A lone histidine sits among the mostly helical residues that form this binding site, on a phage integrase SAM-like domain-containing protein from Clostridium. The binder is a helical minibinder of 83 residues. Every structure and outcome here is a computed prediction, with no assay behind it.

The target sequence: MKRLKMTRVKNDKTFRSGFKEFISNCKVKNLREATINHYEISYKQIIKYLDENIEISDINKNTFEKFIVNVKEYSNANSQTLHTYSRDLKTIFHFFMDQEYMQRFKIILPRVDKYPIEAYTDEELEKLLKKA

The starting binder: SQLEIVERRYAKASIAFVIYLPRADERLAEILLDDFKTYVYYYGAYRKAVEEGAEEEEIQFFYKQVKIHLKDVINALKKIADQ

Predicted structure:
């Protein structure tokens, strides 16, 4: 039997609709166009691993953990890329929490690898071109 | 310079992209196409920030994104080369 949640407002707002509000809020706060575009790109990647039609009121800690697992399992993302998507998702979720669309919970970001991202980049490109 | 490094890597990655894409199975091709599209976006954003004299913080933000997504492109290319 489903428990009544007396302190939560149930609504039909989807992640997609809430994200558009998040972007509008960024524009009101005069965030730079580059920053807004970054969130747009990040969102397009995030929705590959989190259903954009999910109702915001249904988002919980399991939703975030499942997103992390899905990116790890189904994407080519390196640990820096995963961290970036996760941080951006955390920022969006905090906006939803502040609007009272979403229940608050603590969001913990995945750890990033210790080694520099660009180590051996030139060497790797040269090997790929040589093999061709 | 940083710009010279970014430009040289972009040129090489673009050549590798053209060479390796036709060799990929459907799954790896979709991954490479998506990763390369994202990389090209941040390369363009970096170039624009430099050309327009954006604040150093913004330039370095996009430089970092270029490096991150180039690594994803390289990893996809390596998977295709090793398939």
């Amino acid at each position: 039997m489903k428990r009544l949640k007396m302190t939560r407002v149930k609504n039909d707002k989807t992640f997609r609709s809430g994200f558009k509000e998040f972007i509008s809020n960024c524009k009101v706060k005069n965030l730079r166009e580059a920053t807004i575009n970054h969130y747009e790109i990040s969102y397009k990647q995030i929705i590959k691993y989190l259903d954009e039609n999910i109702e915001i009121s249904d988002i919980n800690k399991n939703t975030f953990e499942k997103f992390i697992v899905n990116v790890k399992e189904y994407s080519n993302a390196n640990s820096q890329t995963l961290h970036t998507y996760s941080r951006d998702l955390k920022t969006i979720f905090h906006f939803f929490m502040d609007q009272e669309y979403m229940q608050r919970f603590k969001i913990i970001l995945p750890r990033v690898d210790k080694y520099p991202i660009e180590a051996y980049t030139d060497e790797e490109l040269e090997k790929l071109l040589k093999k061709a | 310079s940083q710009l010279e490094i970014v430009e040289r890597r972009y040129a090489k990655a673009s050549i590798a992209f053209v060479i390796y894409l036709p060799r990929a199975d459907e799954r790896l091709a979709e991954i490479l196409l998506d990763d390369f599209k994202t990389y090209v976006y941040y390369y363009g954003a970096y170039r624009k920030a430099v050309e327009e004299g954006a604040e150093e913080e913004e330039i370095q933000f996009f430089y970092k994104q270029v490096k991150i997504h180039l690594k994803d492109v390289i990893n996809a290319l390596k998977k295709i080369a090793d398939q």

At the outset, the binder's first helix lies along the target's stretch from Glu118 to Ala132, and its second faces His38, Ile41 and Gln45. Its third spans both regions and the target loop carrying Asn76 and Asn78. Mutations are always in the binder, and each candidate is made from and compared with the working design, the best so far.

Could you tell whether arginine 8 to tyrosine, with phenylalanine 61 to tyrosine, improves affinity? No, predicted affinity drops sharply. Tyr8 trades a salt bridge with the target's Asp122 for a hydrogen bond to Glu126, while Tyr61 adds a hydrogen bond to the target's His38. Bonds to the target's Asn76 also disappear, and neither mutation can be singled out.

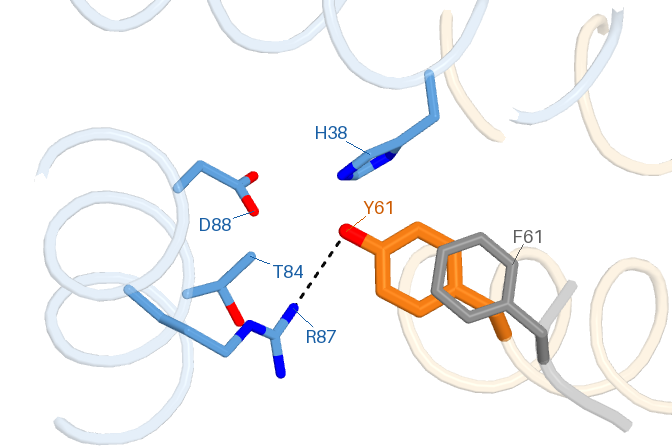
Phenylalanine 61 to tyrosine beside target His38, Thr84, Arg87 and Asp88, with the old side chain gray, the new one orange and target residues blue. Each close-up shows one of several predicted models, with close polar atoms joined by dashes; some don't hold up in repeat predictions, and the text doesn't count them.

Would lysine 79 to glutamate, with aspartate 82 to glutamine, make binding worse or better? Worse, by prediction. Glu79 loses the lysine's hydrogen bond to the target's Asn76, and uncharged Gln82 loses the salt bridge to the target's Lys131. Either loss could matter.

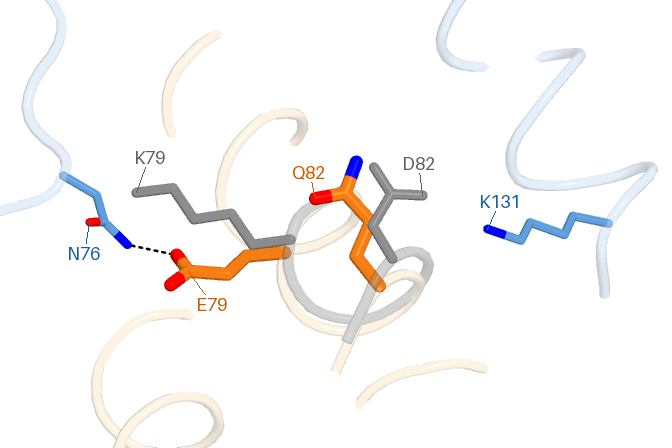
Lysine 79 to glutamate and aspartate 82 to glutamine, with target Asn76 and Lys131.

Is aspartate 34 to glutamate bad news? Yes, modelled binding suffers. Both acids form a hydrogen bond with the target's Gln45 and a salt bridge with Lys48, so the contacts do not explain the drop.

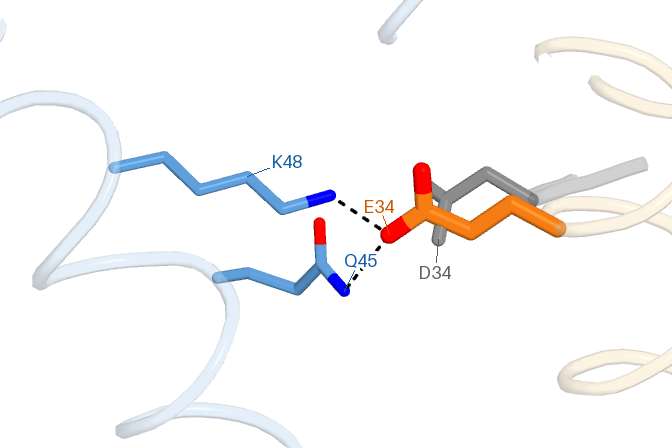
Aspartate 34 to glutamate, with target Gln45 and Lys48.

How does aspartate 72 to leucine affect recognition of the target? Predicted recognition suffers badly. Asp72 makes hydrogen bonds to the target's Asn76, Asn78 and Thr81, whereas leucine, with no polar side-chain atoms, finds no lasting contact. The binder's Ile31 and Asp34 lose their partners too, suggesting that Asp72 helps seat the neighbouring helix.

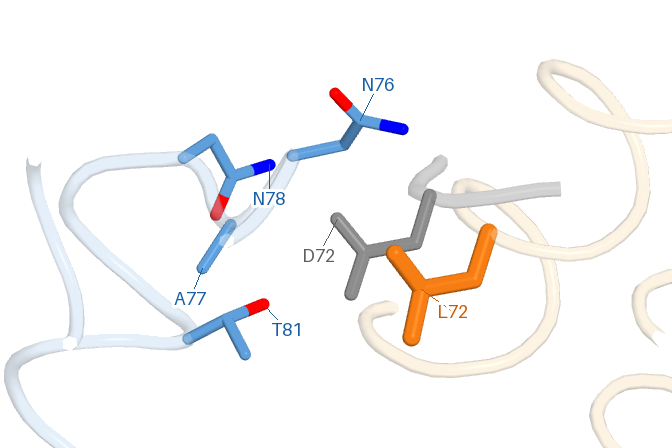
Aspartate 72 to leucine, with target Asn76, Ala77, Asn78 and Thr81.

In which direction does aspartate 82 to lysine shift affinity? Neither; it is expected to stay about level. The salt bridge to the target's Lys131 goes, so it appears dispensable. That hints that position 79 was the costlier change in the earlier pair.

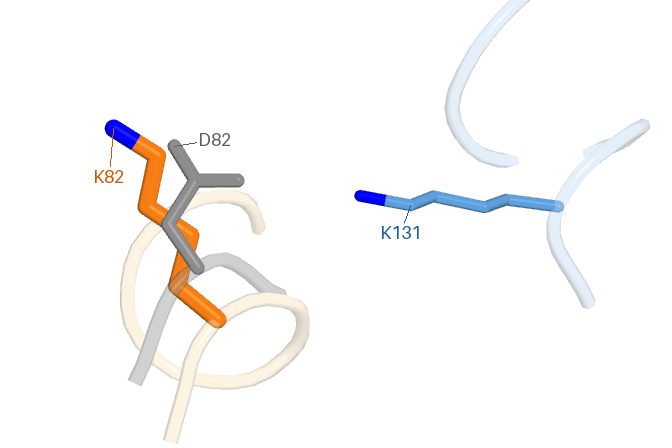
Aspartate 82 to lysine, with target Lys131.

Does aspartate 72 to tyrosine give a stronger binder, a weaker one or no change? A much weaker one, as computed. Tyrosine keeps a hydrogen bond to the target's Thr81 but none to Asn76 or Asn78, and the binder's Ile31 and Asp34 again disengage. A bulky ring seems a poor substitute for a compact carboxylate, despite new contacts elsewhere.

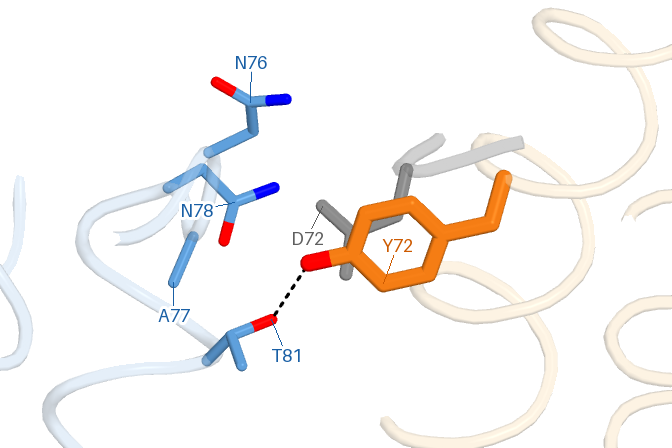
Aspartate 72 to tyrosine, with target Asn76, Ala77, Asn78 and Thr81.

Does threonine 38 to valine improve affinity? No, predicted affinity is steady. Threonine only grazes the target's Ile41 and Gln45. Swapping its hydroxyl for a methyl lets it nestle against Ile41, but apparently adds too little to register.

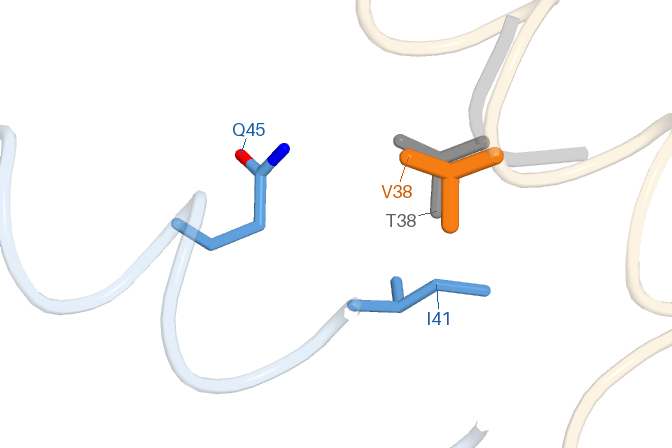
Threonine 38 to valine, with target Ile41 and Gln45.

Would lysine 78 to arginine make binding worse or better? Neither, in the model. Lysine pairs with the target's Glu124 and rests on Leu128, while arginine loses the pairing and only brushes the leucine. These contacts seem to carry little weight.

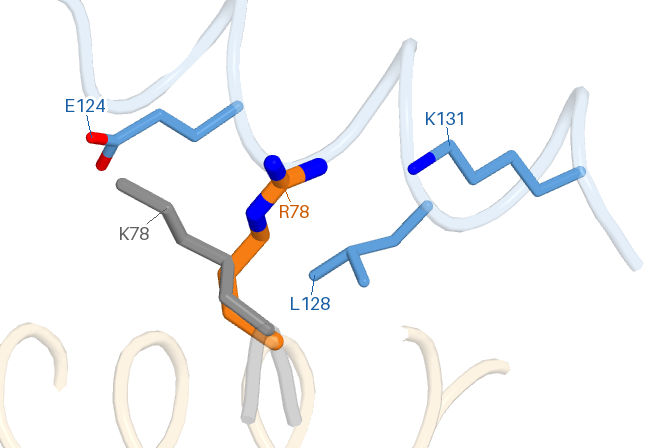
Lysine 78 to arginine, with target Glu124, Leu128 and Lys131.

Is tyrosine 63 to threonine, with alanine 76 to threonine, bad news? Yes, predicted binding suffers greatly. The original residues make only glancing contact, with the target's Glu118 and Asn76 respectively, and neither threonine holds any. The binder's Asp35 and Asp72 lose their bonds to Asn76. Threonine is a poorer helix former and might disturb the third helix, though either mutation could be responsible.

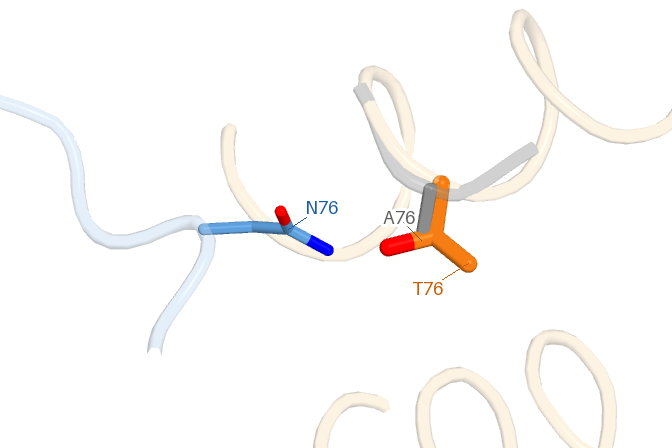
Alanine 76 to threonine, with target Asn76.

What does tyrosine 20 to phenylalanine do to recognition? Modelled recognition looks essentially the same. Removing the hydroxyl removes a hydrogen bond to the backbone of the target's Leu128, but the ring still lies on that leucine and touches Lys131 in place of Ala132. The hydroxyl appears optional.

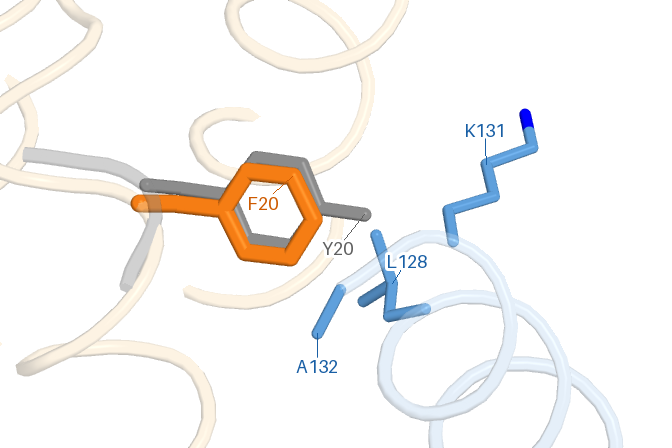
Tyrosine 20 to phenylalanine, with target Leu128, Lys131 and Ala132.

Which way does lysine 37 to glycine, with threonine 38 to isoleucine, shift affinity? Upward, by prediction. Position 37 has no lasting target contact before or after, while Ile38 presses against both Ile41 and Gln45 of the target. Reaching further than valine is a plausible reason, but the glycine's share is untested. Both mutations enter the working design.

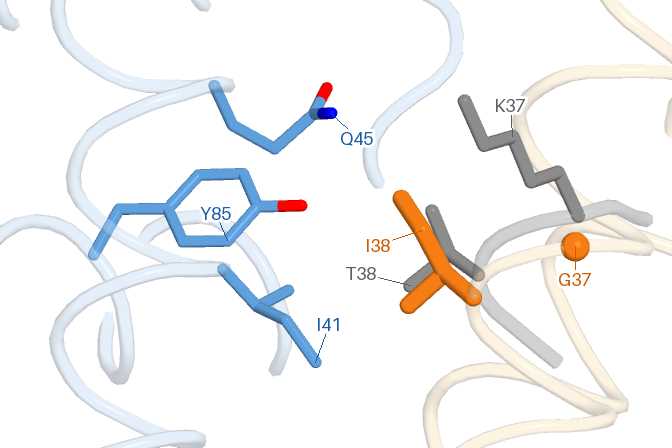
Threonine 38 to isoleucine and lysine 37 to glycine, with target Ile41, Gln45 and Tyr85.

Does lysine 67 to arginine, with lysine 79 to phenylalanine, mean stronger binding, weaker binding or no change? Weaker, as computed. Arg67 gives up a salt bridge to the target's Glu118 and merely skims Ile117. Phe79 cannot donate the lysine's hydrogen bond to the target's Asn76. Both candidates lacking Lys79 fare worse, which is suggestive, although each carries a second mutation.

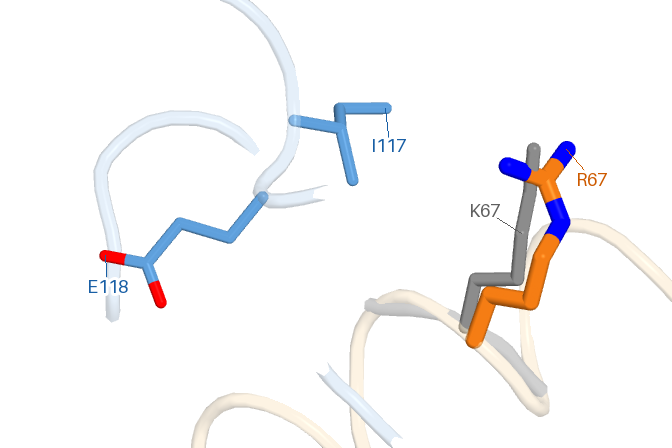
Lysine 67 to arginine, with target Ile117 and Glu118.

Can lysine 71 to arginine improve affinity? Not here; predicted affinity is steady. Arginine keeps the lysine's packing against the target's Asn78 and Ile117, and its guanidinium bonds to the Ile117 backbone, Thr121 and Glu124. The richer contacts bring no clear gain.

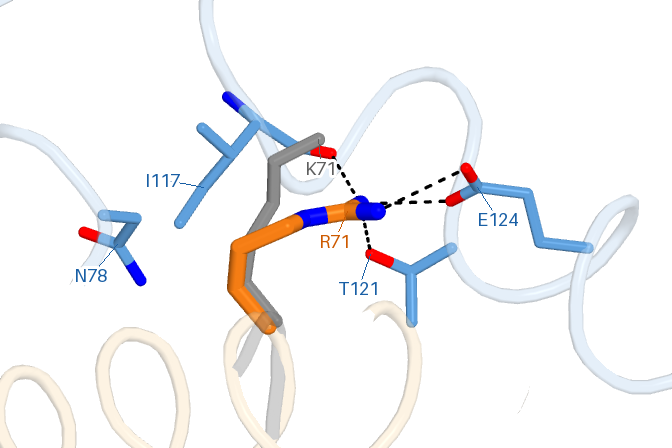
Lysine 71 to arginine, with target Asn78, Ile117, Thr121 and Glu124.

Would glutamate 51 to alanine, with lysine 78 to glutamate, make binding worse or better? Neither, the prediction says. Position 51 stays clear of the target. Glu78 replaces a salt bridge with a like charge near the target's Glu124, while resting on Leu128. Tolerance of this reversal again suggests that the bridge matters little.

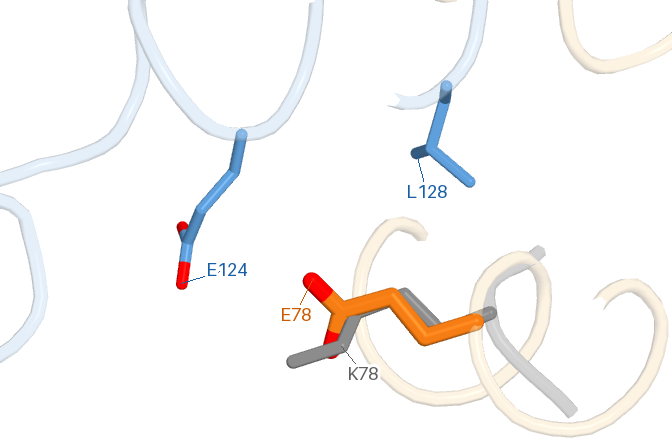
Lysine 78 to glutamate, with target Glu124 and Leu128.

Is glutamine 65 to tyrosine bad news? No, good news: computed binding rises. Glutamine hardly reaches the target's His38, Thr84 and Arg87. Tyrosine lays its ring against the first two and forms a hydrogen bond with the third, apparently suiting a patch that offers both a packing surface and a polar partner. Tyr65 joins the working design.

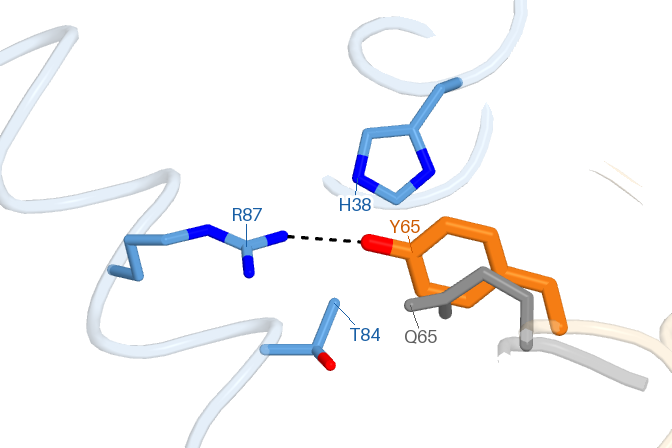
Glutamine 65 to tyrosine, with target His38, Thr84 and Arg87.

How does aspartate 35 to histidine affect recognition? Predicted recognition is much the same. A hydrogen bond to the target's Asn76 gives way to one with the Ser75 backbone, plus packing against Ala77. The binder's Lys79 settles against Asn76 as Asp72 loses its backbone bond there, in what looks like an even exchange.

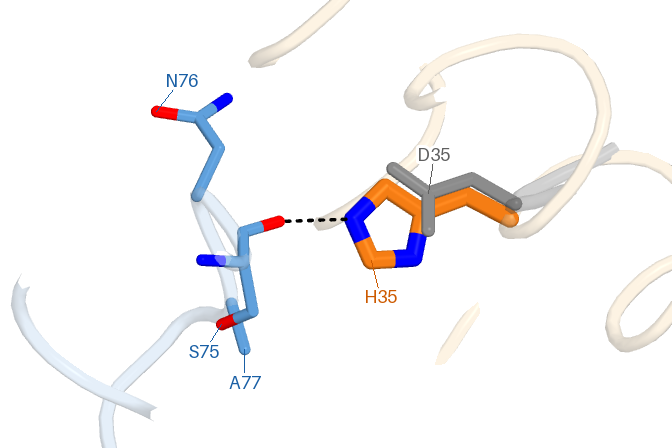
Aspartate 35 to histidine, with target Ser75, Asn76 and Ala77.

Where do isoleucine 15 to glutamate, phenylalanine 62 to tyrosine and lysine 67 to arginine together send affinity? Neither up nor down, as modelled. Glu15 still lies against the target's Leu129, and Tyr62 against Ala34. Arg67 leaves the target's Ile117 and forms a salt bridge with Glu118. Its acceptance here casts more suspicion on Phe79 in the earlier pair.

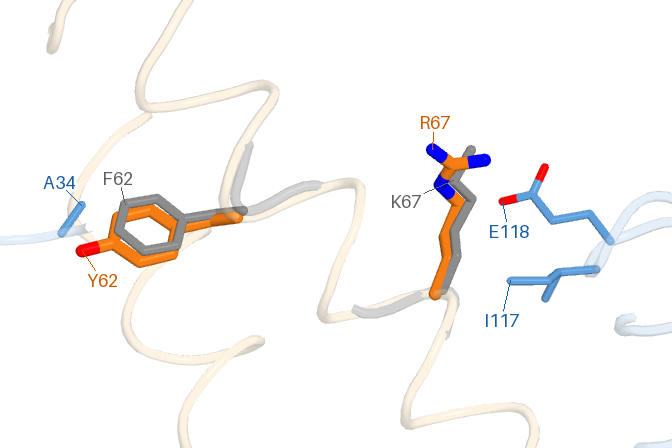
Lysine 67 to arginine and phenylalanine 62 to tyrosine, with target Ala34, Ile117 and Glu118.

Do isoleucine 31 to methionine, tyrosine 65 to methionine and aspartate 72 to asparagine give a stronger binder, a weaker one or no change? A far weaker one, by prediction. Met31 still meets the target's Asn76, but Met65 keeps only Thr84, losing His38 and Arg87. Asn72 retains hydrogen bonds to the target's Asn78 and Thr81, yet loses those to Asn76 and the Asn78 backbone. Positions 65 and 72 are both likely suspects, and their effects cannot be separated.

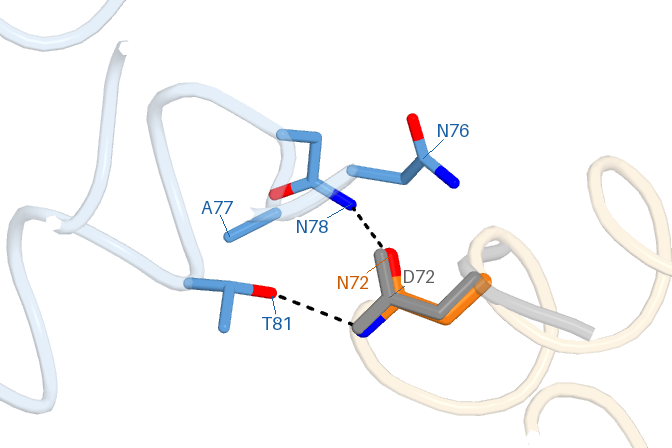
Aspartate 72 to asparagine, with target Asn76, Ala77, Asn78 and Thr81.

Do aspartate 35 to histidine, lysine 67 to arginine and lysine 71 to arginine together improve affinity? Yes, predicted affinity improves. His35 trades the target's Asn76 for Ser75 and Ala77, and Arg67 gains a salt bridge to Glu118. Arg71 keeps the lysine's bridge to the target's Glu124 and adds a hydrogen bond to Thr121, while both arginines release Ile117. Each mutation has appeared in a neutral candidate, so small benefits may be adding up. All three enter the working design.

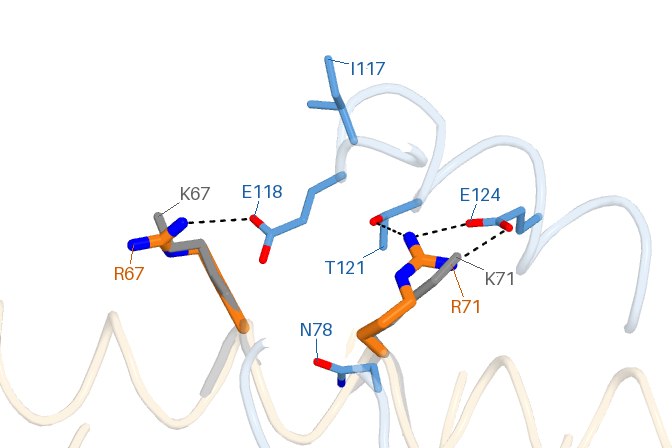
Lysine 71 to arginine and lysine 67 to arginine, with target Asn78, Ile117, Glu118, Thr121 and Glu124.

This candidate is the best overall, carrying His35, Gly37, Ile38, Tyr65, Arg67 and Arg71. It is predicted to bind far better than the starting design, with a confidently modelled interface.

The final binder: SQLEIVERRYAKASIAFVIYLPRADERLAEILLDHFGIYVYYYGAYRKAVEEGAEEEEIQFFYKYVRIHLRDVINALKKIADQ

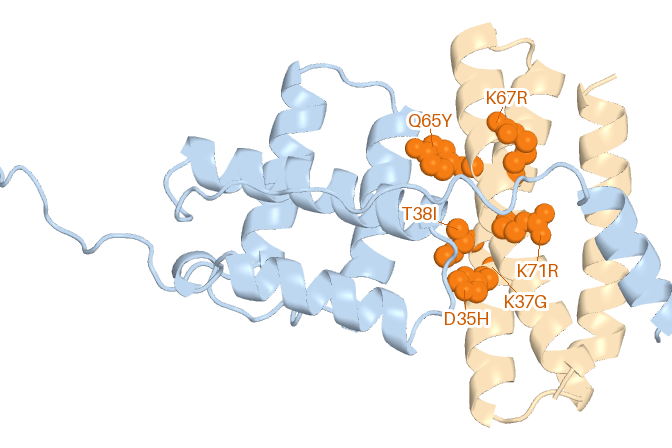
The whole final complex, with the target pale blue, the binder pale orange and side chains that differ from the start as orange spheres.

For this target, the predictions favor a compact aspartate at binder position 72, bonded to the target's Asn78 and Thr81. They favor tyrosine at 65, against the target's His38, Thr84 and Arg87, and aspartate over glutamate at 34, facing Gln45 and Lys48. Lysine at 79, beside the target's Asn76, also looks worth keeping.

Other preferences come as packages. Isoleucine at 38, by the target's Ile41 and Gln45, is favored together with glycine at 37. Arginines at 67 and 71, facing the target's Glu118 and Glu124, are favored together with histidine at 35. The binder's first helix covers the target's Leu125, Leu128 and Leu129, although its hydroxyl at 20 seems optional, as do the salt bridges from 78 and 82 on the third helix.

The predictions argue most clearly against large or hydrophobic residues at 72. They also discourage tyrosines at both 8 and 61, and threonines at both 63 and 76. Every steep fall in predicted binding comes with lost contacts at the target loop around Asn76 and Asn78, so exchanging a bond there can be tolerated, but loosening the hold on that loop is best avoided.